Reading a nanobody interface with a RelE/ParE family toxin

The target is a type II toxin-antitoxin system toxin of the RelE/ParE family, from Bacteroidota. Its site combines a strand with a helical surface bearing hydrophobic and acidic side chains.

Target: MVYEIVWTGKAVESYAHNMQYLEENWTEKEMSGFAGAVEEKLFTLSKHPDIGKPRNKKHPNIRHIVLHKRITLIYRVKPKHKRIELLLFWNTYQFPAKLKIK

Starting nanobody: QVQLQESGGGLVQPGGSLRLSCAASGDISDLIVMGWYRQSPGKQRELVATIFISGLALHVYSVKGRFTISRENAKNAWYLQMNSLKPEDTGVYYCHALFSRRPASWGQGTQVTVSS

Predicted starting complex, target first:
Amino acid sequence: MVYEIVWTGKAVESYAHNMQYLEENWTEKEMSGFAGAVEEKLFTLSKHPDIGKPRNKKHPNIRHIVLHKRITLIYRVKPKHKRIELLLFWNTYQFPAKLKIK
Amino acid sequence: QVQLQESGGGLVQPGGSLRLSCAASGDISDLIVMGWYRQSPGKQRELVATIFISGLALHVYSVKGRFTISRENAKNAWYLQMNSLKPEDTGVYYCHALFSRRPASWGQGTQVTVSS
């Protein structure tokens, strides 16, 4: 039972932004560790889409999971299609205020 | 599936240069990120450099100014130019590709040895 992982454009852009943030502001162990954490967690999510926590009550199929002390992945589960859509790699240090998801 | 083939590794003296190439075969229409990783003896595979489909190139601190990742749009290939090589750069170098709708792909690795 394996879910398809699909990267939205916003997920790709925010992944790039976070990698650049880590390159500029953190150690190379943090940058490499984040890249490795993404690979590991996506493999896990493809098999266990429910390991993240629900984002809020209005959108119960939107979930989040911490990948790094400053970076959280927001994703949507579509069980009928066995698909996970990656929505945003949210950086709490650069975006400490509200995160808005439609 | 996409197959990735590295080339350009070898034995070189400290201060020398190598150019690694990664050639992709198959459909890469949903490629979003390309990269190079390395694995030193007894250590885990670590990121070296990555380039996004947008053209943004990023390098880890230990190689900034010495290594340059680049992409050749017309040839489904990306490269790692490695200058001012040090013994600590020794390891197996793997190319890596991320896709928006498929699992990542890895090459088989190419050995780089920097030794006097």

Numbering runs sequentially along each chain, not by an antibody scheme. All structures and binding effects here are computed, and none has been tested experimentally. Each mutant is compared with the parent, the best design so far.

1. In CDR3, Ser100 makes a backbone hydrogen bond with target Trp7, and Ala104 grazes target Glu39. How would the affinity of an S100A+A104S mutant compare? Prediction: higher, and it becomes the parent. Ala100 keeps the bond, which needs no side chain. Ser104 makes no steady contact, leaving the gain unexplained.

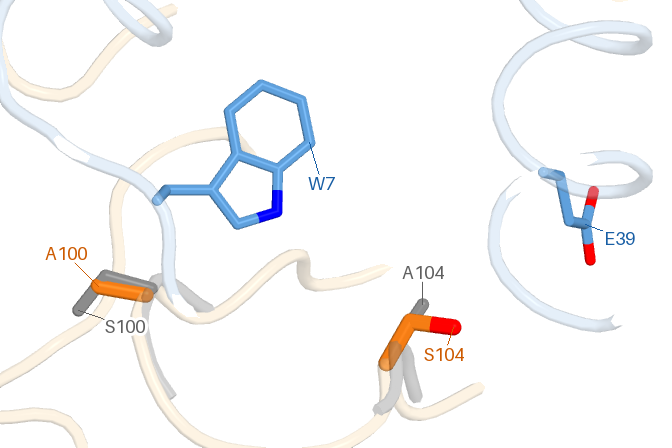
S100A+A104S beside target Trp7 and Glu39, with old side chains gray, new ones orange and target residues blue. Throughout, dashed lines are the polar contacts of just the one model drawn; a bond that most other predictions lack is treated as absent in the text.

2. Leu58 in CDR2 packs against target Met19, Gln20, Glu23 and Met31, while Ala100 bonds to target Trp7. Should L58K+A100L be prioritized? Prediction: no, binding falls sharply. No reliable pose emerges. A charge beside the methionines may be costly, as may extra bulk against the strand.

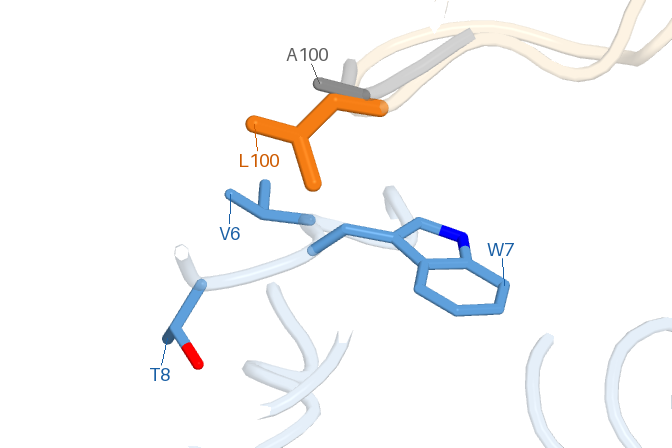
A100L laid onto the parent's pose, near target Val6, Trp7 and Thr8.

3. In CDR2, Phe52 covers target Tyr15, Ala16 and Met19, and Leu56 meets target Gln20. CDR3's Arg101 touches target Val6 and forms a salt bridge with Glu4, close to the like-charged Arg83. How would F52L+L56Y+R101P affect engagement? Prediction: it weakens greatly. The model cannot place the binder confidently. Leucine covers less helix, and proline cannot form the salt bridge; either could contribute.

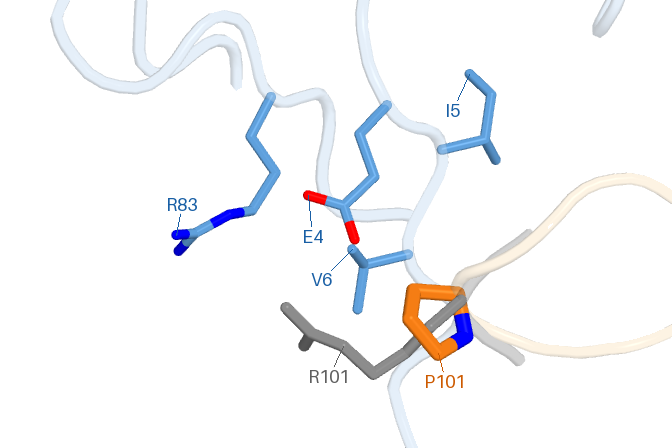
R101P laid onto the parent's pose, near target Glu4, Ile5, Val6 and Arg83.

4. Ile32 in CDR1 rests on target Trp7 and Val12, Phe52 on the helix, and CDR3's Leu98 on Trp7. Say we engineer I32Y+F52W+L98I: gain or loss? Prediction: a large loss. The pose is uncertain, perhaps because two larger aromatics crowd neighboring hydrophobic contacts.

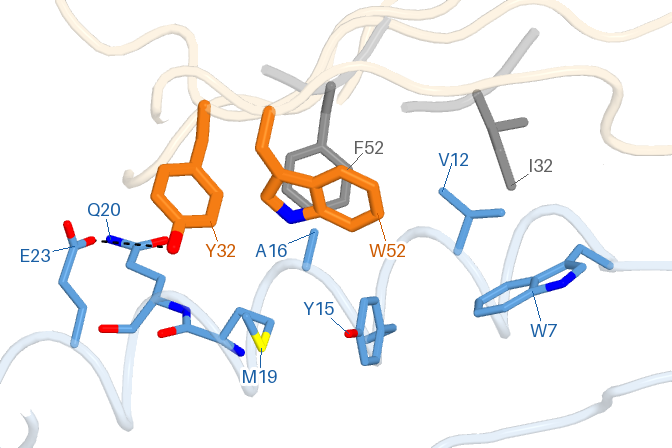
F52W and I32Y with target Trp7, Val12, Tyr15, Ala16, Met19, Gln20 and Glu23.

5. His59 in CDR2 bonds through its backbone to target Glu23, Phe99 brushes target Trp7, and Arg101 pairs with target Glu4. Is H59K+F99M+R101V bad news for binding? Prediction: yes, very. No dependable pose is found. Losing the salt bridge is one possible cause among three changes.

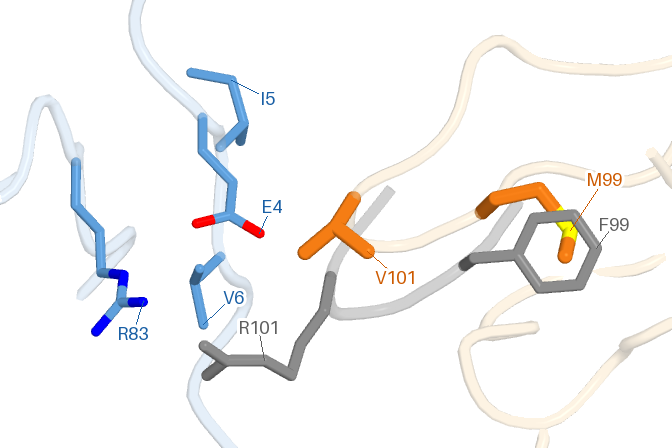
R101V and F99M near target Glu4, Ile5, Val6 and Arg83.

6. Imagine I32K+L56I, altering residues that touch target Trp7 and Val12, and target Gln20, respectively. How would affinity compare? Prediction: much lower. The pose shifts, with Lys32 merely skimming target Ser32, Gly36 and Glu39, and Ile56 skimming Trp7. Phe52 loses target Met19, and Leu58 loses Glu23 and Met31. Lysine probably suits the hydrophobic Trp7 patch poorly.

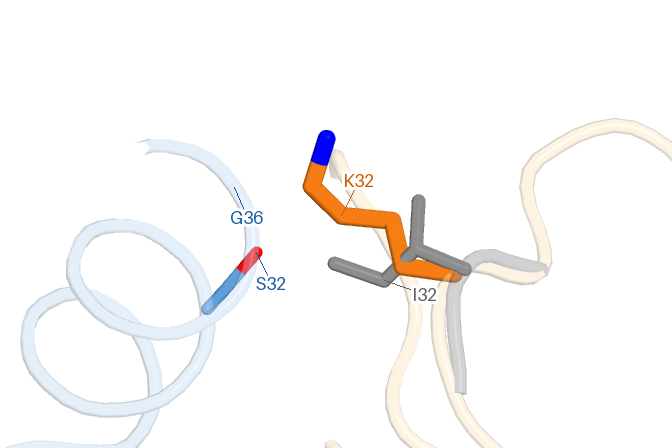
I32K near target Ser32 and Gly36, with the parent laid onto the new pose.

7. Phe52 and Leu58 share target Met19, and Leu98 lies on target Trp7. Is F52W+L58H+L98R worth prioritizing? Prediction: no, binding falls. Arg98 keeps Trp7 and adds a salt bridge to target Glu39. However, Trp52 trades target Met19 for Val12, His58 misses Met31, and binder Val33 leaves Tyr15. Lost hydrophobic packing seems to outweigh the new charge pair.

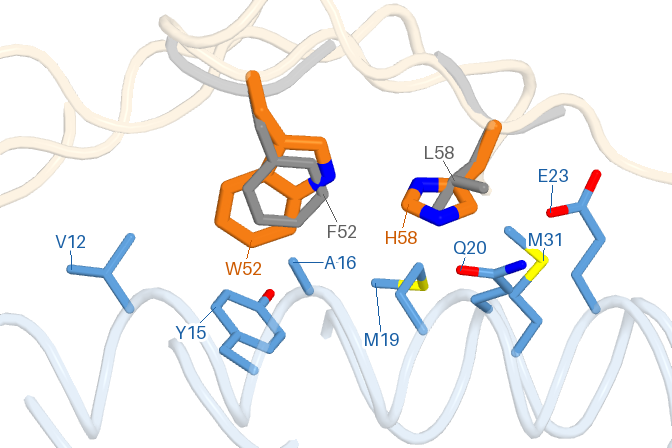
L58H and F52W with target Val12, Tyr15, Ala16, Met19, Gln20, Glu23 and Met31.

8. Phe52 and Leu58 cover the helical surface, while CDR3's Arg102 just reaches target Ile5. What does F52I+L58F+R102Y do to engagement? Prediction: it weakens it severely. No clear pose results. Positions 52 and 58 stay hydrophobic, suggesting that shape matters too, though R102Y may contribute.

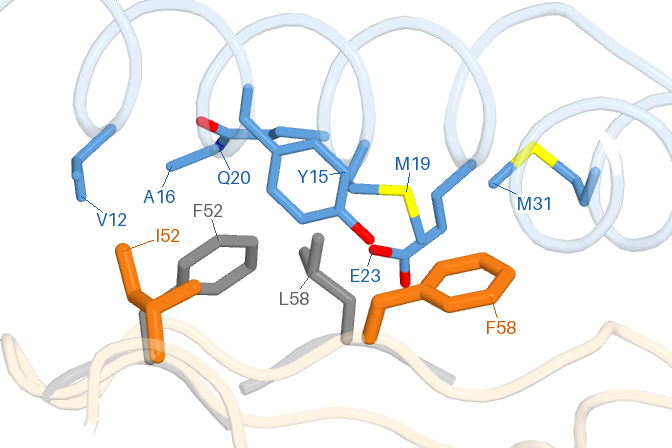
L58F and F52I with target Val12, Tyr15, Ala16, Met19, Gln20, Glu23 and Met31.

9. Val33 in CDR1 packs against target Tyr15, Ile53 in CDR2 has no steady partner, and Ala100 bonds to target Trp7. Does V33N+I53T+A100S bring a gain or a loss? Prediction: a gain, making this the parent. Asn33 only brushes Tyr15, but Leu98 now packs against it. The restored Ser100 both bonds to and packs against Trp7, while Thr53 stays out of contact. Closer CDR3 packing may explain the gain, but no single change can be credited.

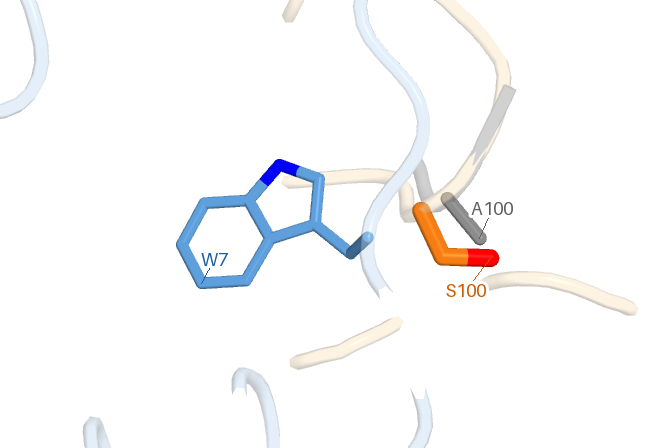
A100S beside target Trp7.

10. In this parent, CDR3's His96 and Ser104 both hydrogen-bond to target Glu39, and Phe99 grazes target Trp7. Is H96Y+F99L+S104D bad news? Prediction: yes, binding drops steeply. The binder adopts another pose, with Leu99's backbone bonding to target Gln20 and neither Tyr96 nor Asp104 in steady contact. Aspartate would plausibly repel Glu39 in the original arrangement.

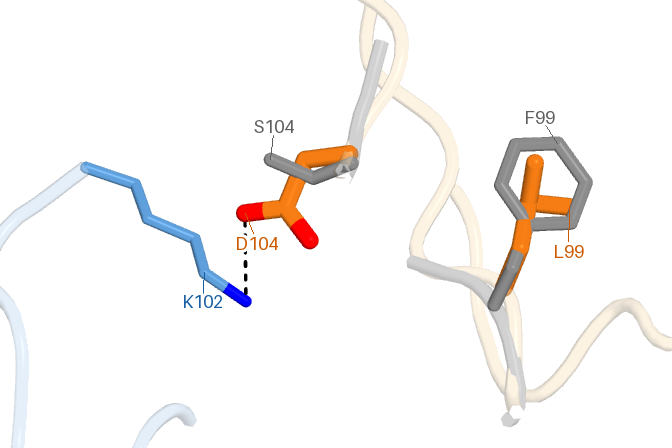
S104D and F99L with target Lys102, the parent laid onto the new pose.

11. Asn33 lightly touches target Tyr15, and Ser104 bonds to target Glu39. How would affinity compare with N33A+S104G? Prediction: lower. Neither new residue holds a contact. Glycine lacks the bonding hydroxyl and may also loosen the loop, although N33A could share the cost.

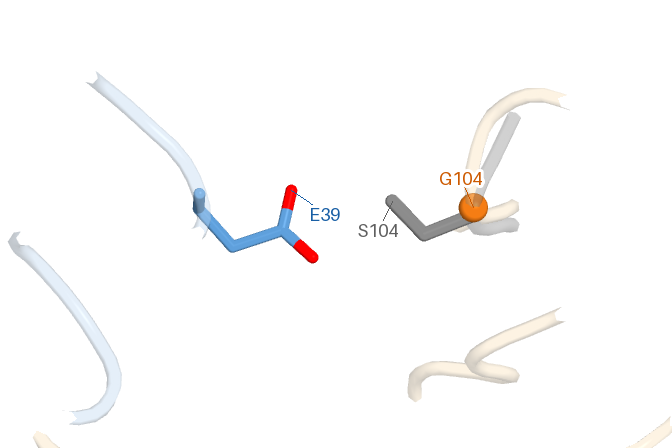
S104G beside target Glu39.

12. Ile32 sits on target Trp7 and Val12, Leu58 against both target methionines, and Ser104 beside target Glu39. Should I32N+L58Q+S104R be a priority? Prediction: no, binding falls greatly. The placement is unreliable. Two polar amides replace hydrophobic side chains, probably costing more than any attraction between arginine and Glu39 repays.

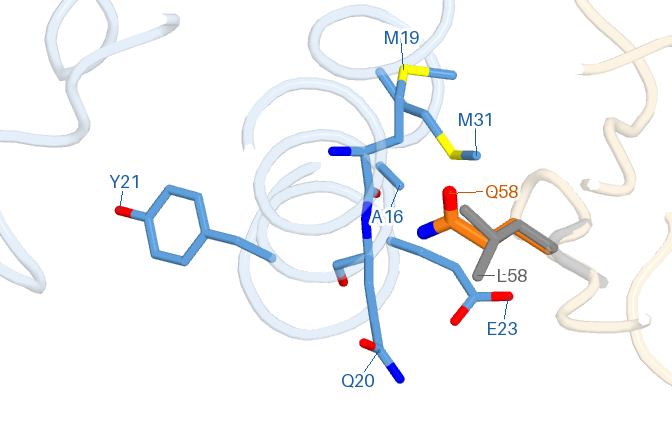
L58Q laid onto the parent's pose, near target Ala16, Met19, Gln20, Tyr21, Glu23 and Met31.

13. Thr50 in CDR2 grazes target Met19, which Phe52 covers along with Tyr15 and Ala16. How would T50S+F52Y affect engagement? Prediction: it weakens. Both positions lose Met19, and Leu56 loses target Gln20, although binder Tyr61 gains target Trp26. Even an added hydroxyl and a missing methyl appear to disturb the fit.

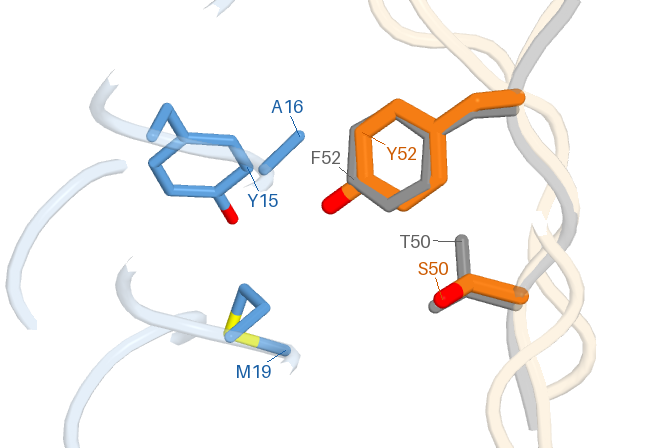
F52Y and T50S with target Tyr15, Ala16 and Met19.

14. Say we introduce I32S+L58Y, replacing the residues against target Trp7 and Val12 and against the target methionines. Gain or loss? Prediction: a heavy loss. The model settles on no trustworthy pose. Serine may be too small and polar for its patch, and tyrosine a poor match for leucine's shape.

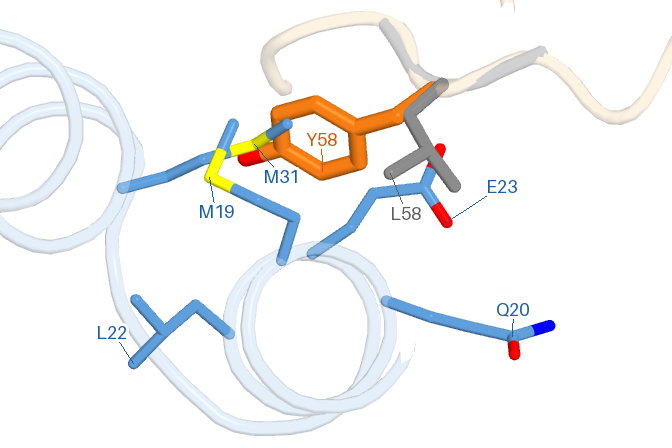
L58Y laid onto the parent's pose, near target Met19, Gln20, Leu22, Glu23 and Met31.

15. Ile32 contacts target Trp7 and Val12, and His96 bonds to target Glu39. Would I32L+H96R be bad news? Prediction: yes, decidedly. In a different pose, Leu32 meets target Ser32 and Gly36, while Arg96 forms a salt bridge with target Glu23 and touches Met31. Isoleucine's branching may matter, or arginine may be too long for histidine's place.

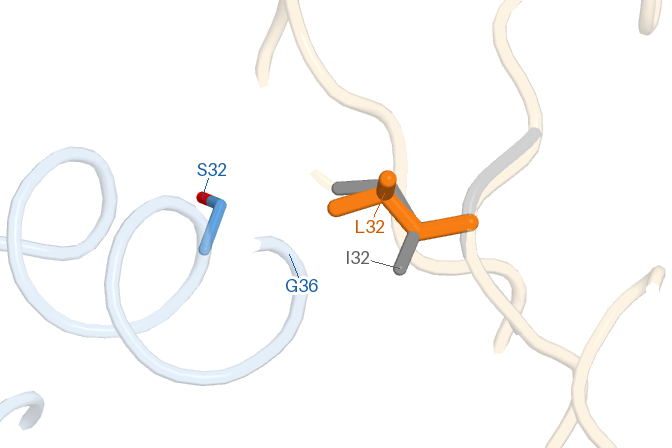
I32L near target Ser32 and Gly36, with the parent laid onto the new pose.

16. Thr53 has no steady contact, Leu56 touches target Gln20, and Leu58 spans target Met19, Gln20, Glu23 and Met31. How would the affinity of T53V+L56R+L58F compare? Prediction: far lower. Val53 stays uninvolved, Arg56 hydrogen-bonds to Gln20, and Phe58 keeps leucine's partners, but Phe52 loses Met19. The contacts only partly explain so large a drop.

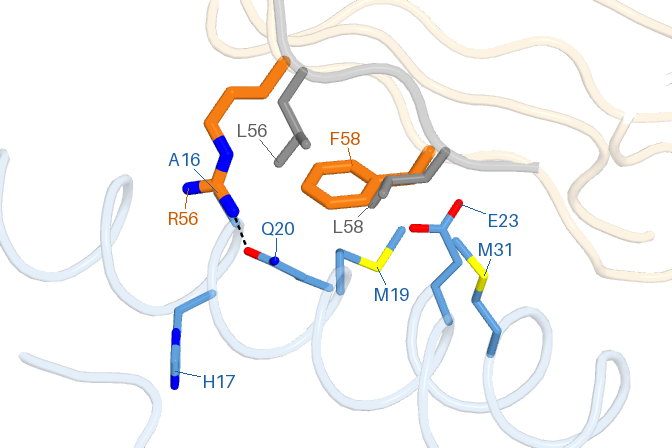
L58F and L56R with target Ala16, His17, Met19, Gln20, Glu23 and Met31.

The best design is mutant 9, carrying V33N+I53T+A104S relative to the start. It is predicted to bind far better than the starting nanobody, with a confidently modeled interface.

Final nanobody: QVQLQESGGGLVQPGGSLRLSCAASGDISDLINMGWYRQSPGKQRELVATIFTSGLALHVYSVKGRFTISRENAKNAWYLQMNSLKPEDTGVYYCHALFSRRPSSWGQGTQVTVSS

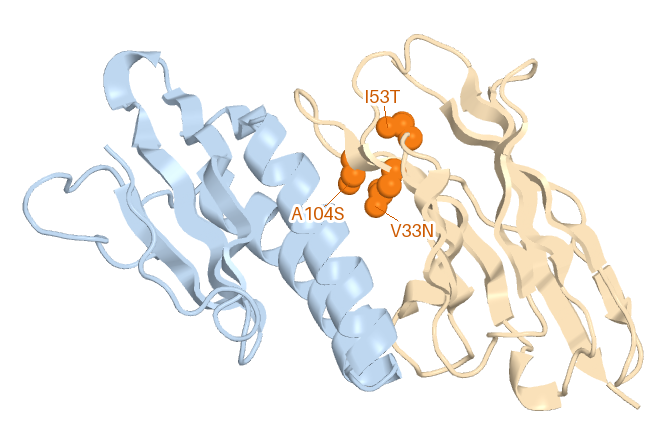
The final complex, target pale blue and binder pale orange, with side chains that differ from the start as orange spheres.

The predictions favor well-fitted hydrophobic side chains at the center: binder Ile32 and Leu98 against target Trp7, Phe52 across target Tyr15, Ala16 and Met19, and Leu56 and Leu58 toward target Gln20 and Met31. Framework Leu47 also covers Met31.

Around these, they favor polar partners for the target's glutamates: binder His96 and Ser104 for Glu39, Ser62 for Glu28, and Lys64 and the His59 backbone for Glu23. Along the strand, they favor a small residue at binder position 100, its backbone bonded to target Trp7, with Arg101 against target Val6. Binder positions 33 and 53 accept polar side chains.

They disfavor charge, polarity or altered shape at binder positions 32, 52 and 58, losing contact with target Met19, and placing an acid beside target Glu39. Every mutant combines changes, so these preferences remain inferences.